# Shaping a minibinder against a Bifidobacterium LuxR regulator

The target is a LuxR family transcriptional regulator from Bifidobacterium.

Target sequence: MAIRIGIVDNDPYALKVFRAMIERMAPDFEVVWTTNLGAVAISRCLSPAKRPDVLVTDMSMGDVPGTEVCRAIRAKTPEVGLVGVTSYALASFRDEAARCGAQALVGKTDLDGLALAIRGAAQGLPTNPVEGGGAQPFVDAETAHLSLEDAAFVRRGALSAKERDTLRWYAEGLTTKEVAERLGVGAVTVSTYERRALAKLGARSRAHAISICVKRHEI

Starting minibinder: DDDDDDDEDEARVARLFQQLLEWAEVLEEKPSREVLEDILEDVEEIIEELEEEIESGGSSKYLRKVLKIYKIFAQMLKNEIEEEDDD

Computed backbone of the complex, before any changes:
């Protein structure tokens, strides 16, 4: 099975060079797209049709810093491995890349390290420094996703009691009319509570919001 | 020692790739034709050196791949020089 790789770097010449190298690192590496804009990389990684197995992102991009590319993707999904690359000292980005949900950070000229990181990240696994310091800042994609999903929830604010109750009743199979009766409000008010809850949770749908809340033991 | 030779070759390949990345950064700044031609001359000299080394039996894990990438970069430079002539 090919490992499907997306690459982002604001420098279009570096992007072509990097693509050419990555394509030739291994017979199972397939670069499925490149882009010179971090915002486009985020959009593609969040689209199931365009999502690669691994995104390789430059860390020092001007439109969206590579750490923010990682954060935006990881907060929404664990399904893309994230590998940061940089021409600068790794220590400059290591902790922030890890906090933003990347699986690895590699120097742009560390070709063996990059290949190893891509293979690990394709399975959601981290690649950490083997130095004697013992620190292992990078974690698997699932753990990073849960950590960032919780942080985004806290930043947006907690659900109100009525918003939580609305989702709880919907999760139990009640109709909007039945929820309205339970809450002592009109159906339009229930819809408002739901809309606010979805916004606070970053959820795409009622079912998605319920899933988030169940996973977090909120309902 | 074989391990030492591999490390030296890997370090050399890394330096060659780093040079391409540095030149890519220069190209992003839209340099003059004279600068493009100077870089192309350097790139072509390196291509010749790598080709001779490979023909003489030199190899590393990435040496042939880096050579191919240098040739891609040279063509990119030639295209940029040609675009300035057409303007």
């Amino acid at each position: 099975m090919a490992i499907r790789i997306g690459i982002v770097d604001n420098d279009p010449y570096a992007l072509k060079v990097f693509r050419a190298m990555i394509e030739r690192m291994a017979p199972d590496f397939e670069v499925v797209w490149t882009t010179n804009l971090g915002a486009v990389a985020i959009s593609r990684c969040l689209s199931p049709a365009k999502r690669p197995d691994v995104l390789v992102t430059d860390m020092s991009m001007g439109d969206v810093p590579g750490t923010e590319v990682c954060r935006a993707i990881r907060a929404k999904t664990p399904e893309v491995g994230l590998v940061g690359v940089t021409s600068y000292a790794l220590a400059s980005f290591r902790d922030e890349a890890a906090r933003c949900g990347a699986q690895a950070l590699v120097g742009k000229t560390d070709l063996d390290g990059l290949a190893l990181a891509i293979r690990g990240a394709a399975q959601g696994l981290p690649t950490n420094p083997v130095e004697g310091g013992g620190a292992q800042p990078f974690v698997d994609a699932e753990t990073a996703h849960l950590s960032l999903e919780d942080a985004a929830f806290v930043r947006r604010g907690a659900l109100s009691a009525k918003e939580r109750d609305t989702l709880r009743w919907y999760a139990e199979g009640l109709t909007t009319k039945e929820v309205a009766e339970r809450l002592g409000v009109g159906a339009v008010t229930v819809s408002t509570y739901e809309r606010r809850a979805l916004a606070k949770l970053g959820a795409r749908s009622r079912a998605h919001a319920i899933s988030i809340c169940v996973k977090r033991h909120e309902i | 020692d074989d391990d030492d030779d591999d490390d030296e070759d890997e370090a050399r390949v890394a330096r060659l790739f780093q040079q391409l990345l540095e030149w890519a950064e220069v190209l992003e700044e839209k340099p003059s034709r004279e600068v493009l031609e100077d870089i192309l001359e350097d790139v072509e000299e390196i291509i010749e050196e790598l080709e001779e080394e490979i023909e003489s039996g030199g190899s590393s894990k990435y040496l042939r791949k880096v050579l191919k990438i240098y040739k891609i970069f040279a063509q990119m430079l030639k295209n940029e020089i040609e675009e300035e002539d057409d303007d």

The site centres on a target helix presenting Y13, A14, V17, F18, A20, M21 and R24, with D11 at one edge and the stretch from K108 to D112 alongside. The 87-residue binder meets it mainly through helices 1 and 3. All structures and outcomes here are computed, not measured, and real binding may differ.

## Trial 1: position 24

The mutation is A to R at position 24 of the binder, where alanine on helix 1 rests against target Y13 and A14. Predicted affinity falls sharply, and the starting sequence remains the working design. No reliable pose emerges, probably because arginine cannot fit where a methyl group sat.

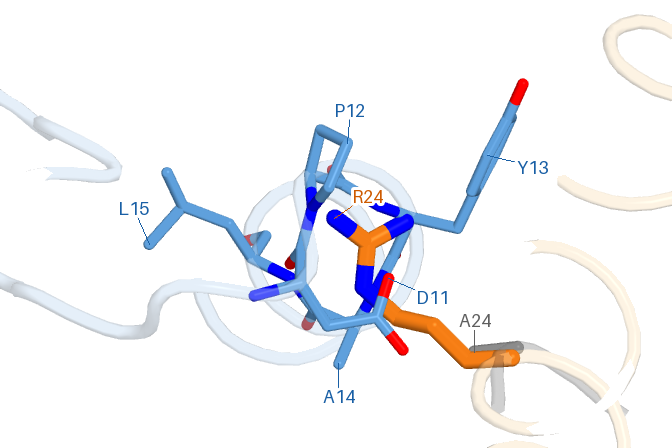
A to R at position 24, overlaid on the earlier pose near target Y13 and A14, with the old side chain gray, the new one orange and target residues blue. Throughout, dashed lines are the polar contacts of just the one model drawn; a bond that most other predictions lack is treated as absent in the text.

## Trial 2: positions 14, 17 and 73

This trial combines A to S at position 14, F to R at position 17 and F to Y at position 73. Binder A14 grazes target T109, binder F73 touches target V17, and binder F17 lies among target V17, F18, M21, K108, T109 and L111. The predicted loss is large, with no dependable placement. Burying a charge in that mostly hydrophobic patch is the likeliest cause, though the mutations are not separated.

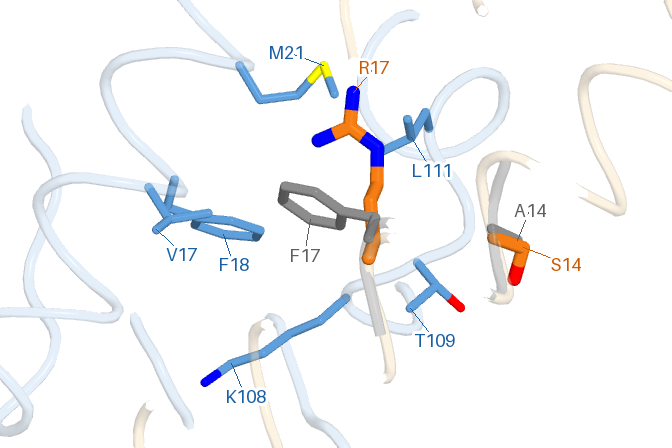
F to R at position 17 and A to S at position 14, overlaid on the earlier pose near target F18, M21, T109 and L111.

## Trial 3: position 14

A to L at position 14 enlarges the binder residue that just brushes target T109. The variant comes out behind in the prediction. Its docking is uncertain, but the loss suggests that light contact need not mean spare room.

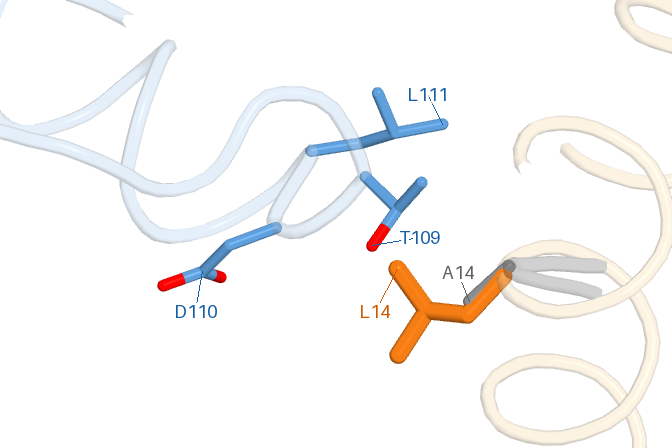
A to L at position 14, overlaid on the earlier pose beside target T109, D110 and L111.

## Trial 4: position 28

E to R at position 28 reverses a helix 1 charge that lies against the similarly negative target D11. Predicted binding is reduced. The complex is too poorly defined to show a salt bridge, and the original contacts do not explain the loss.

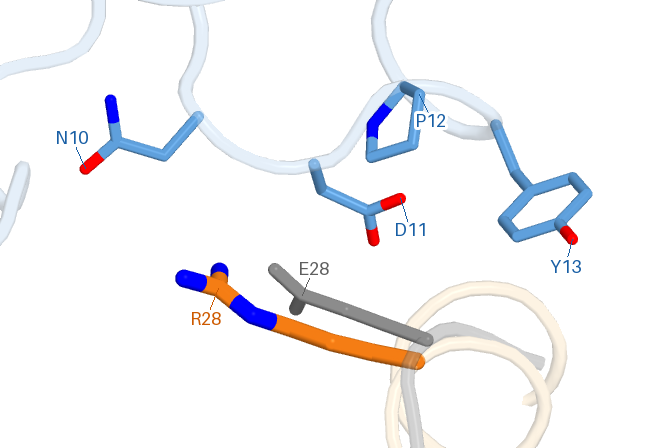
E to R at position 28, overlaid on the earlier pose near target D11 and Y13.

## Trial 5: position 73

On helix 3, F to V at position 73 replaces the ring leaning on target V17. This is predicted to destabilize the complex. No clear binding mode remains; valine may be too short to bridge the gap.

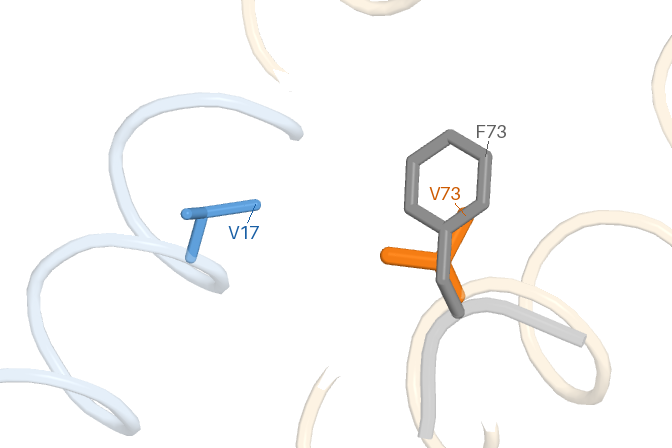
F to V at position 73, with target V17.

## Trial 6: positions 24, 66 and 72

Here A to I at position 24 joins V to E at position 66 and I to M at position 72. The alanine touches target Y13 and A14, the valine has no consistent partner, and the old isoleucine skims target A20 and R24. Predicted binding is essentially unchanged, so the working design stays. The binder sits differently, however, with its I24 on target V17, its M72 on target M21, R24 and L111, and its E66 unengaged. The shift may be how it accommodates bulk at position 24.

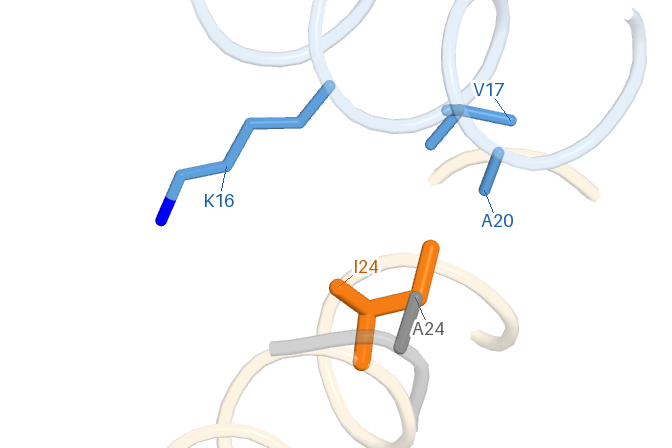
A to I at position 24, with the old binder overlaid on the new pose near target K16, V17 and A20.

## Trial 7: position 24

A to K at position 24 again replaces the methyl group facing target Y13 and A14. The variant comes out far behind in the prediction and lacks a trustworthy pose. As with arginine, a long charged chain seems ill suited to this close approach.

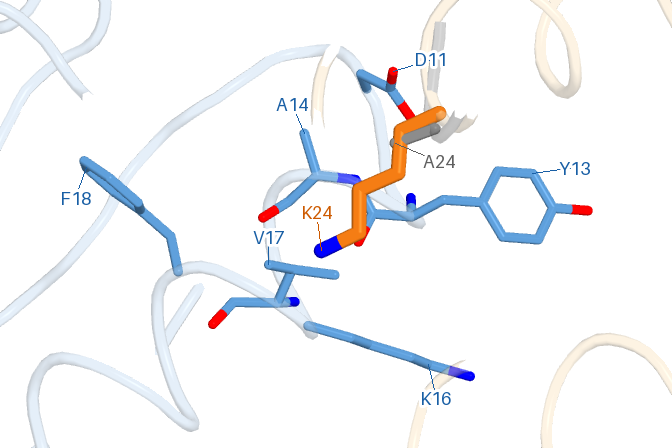
A to K at position 24, overlaid on the earlier pose near target Y13, A14 and V17.

## Trial 8: positions 20, 28 and 76

The mutations are L to I at position 20, E to L at position 28 and M to A at position 76. The old residues respectively graze target V17, touch target D11, and lie along target Y13 and K16. Predicted affinity falls steeply, leaving the placement unresolved. Lost methionine packing could contribute, as could removal of the glutamate.

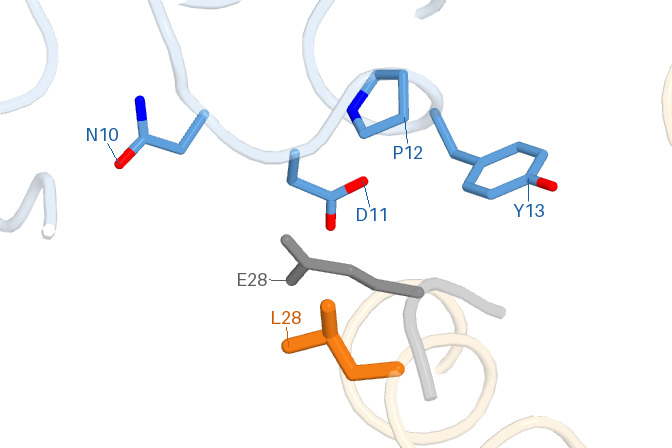
E to L at position 28, overlaid on the earlier pose near target D11 and Y13.

## Trial 9: position 69

I to F at position 69 puts a ring where helix 3 meets target A20 and M21. The result is a large predicted loss. There is no convincing pose to inspect, but the ring plausibly crowds the helices apart.

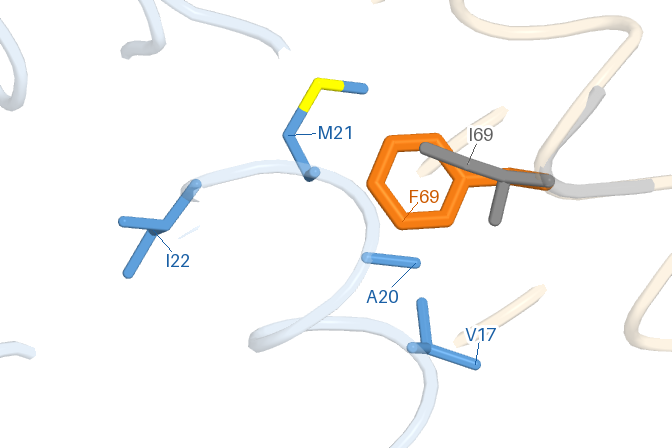
I to F at position 69, overlaid on the earlier pose near target V17, A20 and M21.

## Trial 10: position 62

Y to P at position 62 changes a binder loop residue that covers target L111 and hydrogen bonds to target D112. Predicted binding is reduced, and the arrangement becomes uncertain. Proline offers neither the aromatic surface nor the hydroxyl, and may also distort the loop.

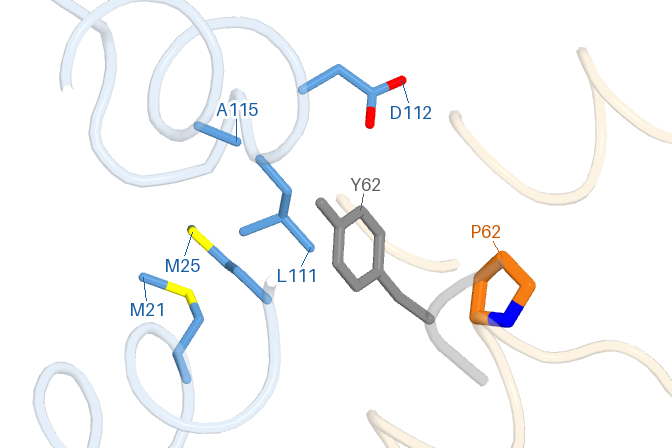
Y to P at position 62, with target L111 and D112.

## Trial 11: position 17

F to L at position 17 exchanges the ring lying among target V17, F18, M21, K108, T109 and L111 for a smaller hydrophobe. Predicted affinity rises, and this becomes the working design. Leucine keeps target M21, T109 and L111, while binder Q18 loses its contact with target T109. Contacts alone do not explain the gain; perhaps leucine fits with less strain while keeping the patch nonpolar.

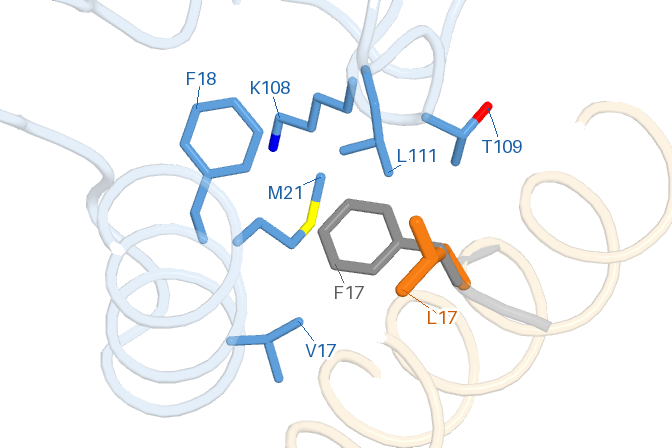
F to L at position 17, with target F18, M21, T109 and L111.

## Trial 12: positions 20, 21 and 25

Helix 1 receives L to F at position 20, L to F at position 21 and E to R at position 25. Binder L20 has no lasting contact, L21 touches target K108, and E25 only just reaches target D11. The set is predicted to destabilize the complex severely and is discarded. With no settled pose, the cause is unclear, though adjacent new rings could overfill the interface.

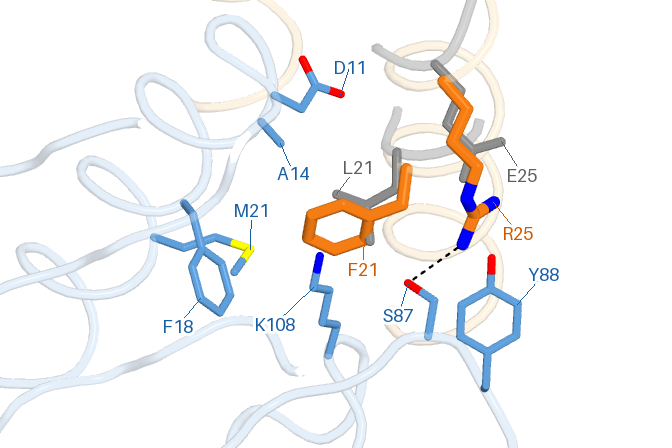
L to F at position 21 and E to R at position 25, with target D11, F18 and K108.

## Trial 13: position 65

K to L at position 65 replaces a helix 3 lysine that lies against target R24 and hydrogen bonds to its backbone. Predicted binding is greatly improved, and the mutation joins the working design. Leucine gives up the hydrogen bond but still contacts R24. It probably suits the arginine's aliphatic stem while relieving repulsion between positive charges.

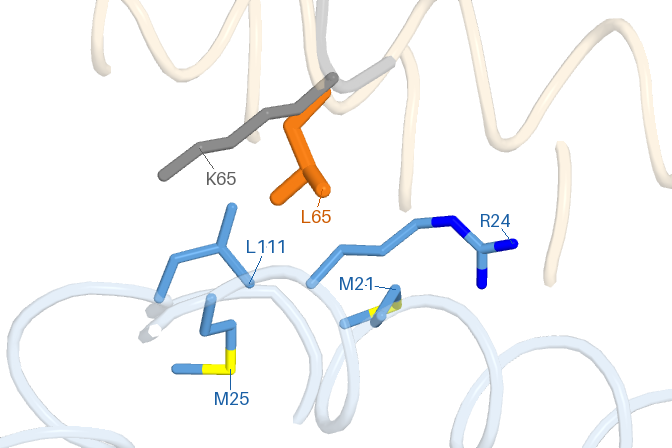
K to L at position 65, with target M21, R24 and M25.

## Trial 14: positions 21, 69 and 72

L to F at position 21 now accompanies I to V at positions 69 and 72. Beforehand, binder L21 touches target K108, I69 meets target A20 and M21, and I72 skims target A20 and R24. The combination comes out ahead in the prediction and is carried forward.

Binder F21 spreads across target A14, V17, F18, M21, K108 and T109. Binder V69 keeps the isoleucine's partners, V72 settles on target A20, and L20 gains target V17. The new ring may fill space vacated at position 17 while the valines let helix 3 sit closer, but no single mutation can take the credit.

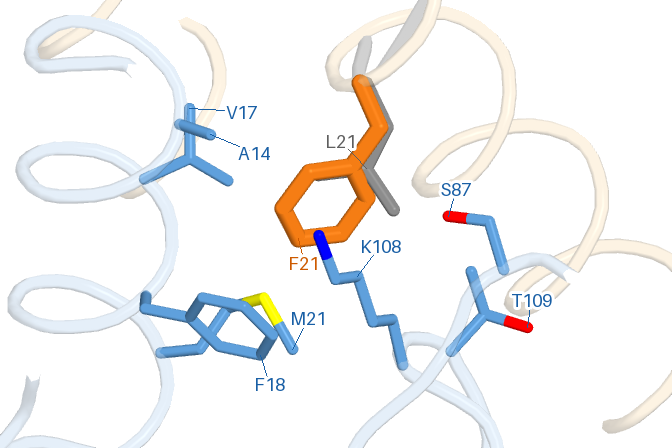
L to F at position 21, with target A14, V17, F18, M21, K108 and T109.

## Trial 15: positions 10, 65 and 76

This trial makes E to A at position 10, L to M at position 65 and M to T at position 76. Binder E10 sits near the like charge of target D112, L65 now touches target R24 and M25, and M76 lies on target Y13 and K16. Predicted affinity holds roughly level, and the working design is retained. Binder A10 makes no stable contact, M65 reaches target M21, R24 and L111, T76 keeps the methionine's partners, and V13 picks up target L111. The mutations may each be tolerated, or their effects may cancel.

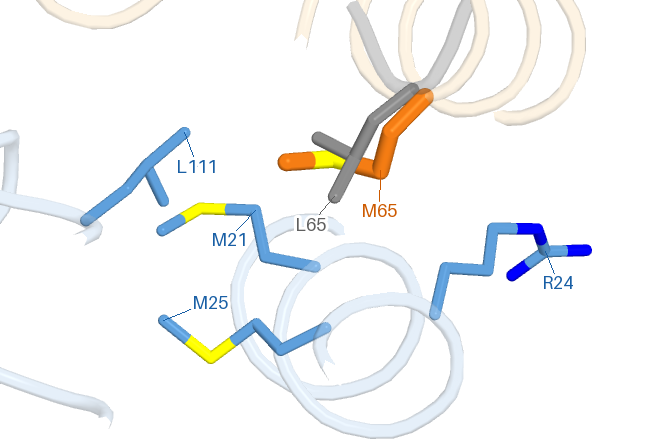
L to M at position 65, with target M21, R24, M25 and L111.

## What the predictions favor

The best design comes from trial 14 and is far ahead of the start in predicted binding. It carries F to L at position 17, L to F at position 21, K to L at position 65, and I to V at positions 69 and 72.

Final sequence: DDDDDDDEDEARVARLLQQLFEWAEVLEEKPSREVLEDILEDVEEIIEELEEEIESGGSSKYLRLVLKVYKVFAQMLKNEIEEEDDD

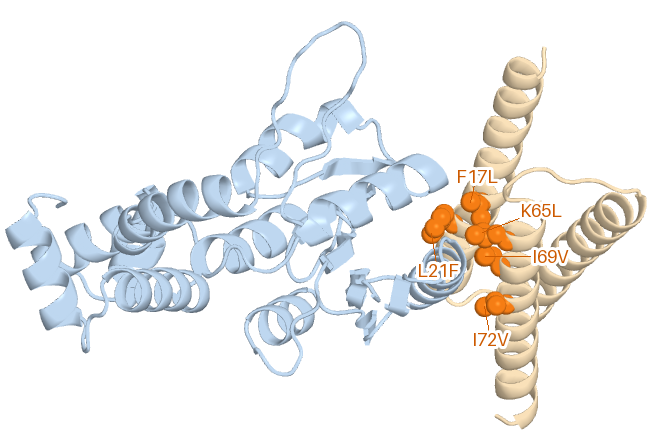
The final complex, with the target pale blue, the binder pale orange and side chains that differ from the start as orange spheres.

The predictions favor a closely fitted hydrophobic face around target V17, F18, M21 and L111. On binder helix 1, that means leucine at 17 and alanines at 14 and 24. Phenylalanine at 21 is favored in company with valines at 69 and 72. Helix 3 also prefers a nonpolar residue at 65 against target R24, and phenylalanine over valine at 73. At the edges, the confidently modelled interface keeps binder Y62 on target L111 and D112, a salt bridge from binder K61 to target D112, and binder L27, M76 and E80 around target Y13.

The predictions argue against long positive side chains at binder position 24, leucine at 14, a ring at 69, proline at 62 and, less directly, charge at 17. They also favor keeping glutamate over arginine at 28, despite the neighboring target D11.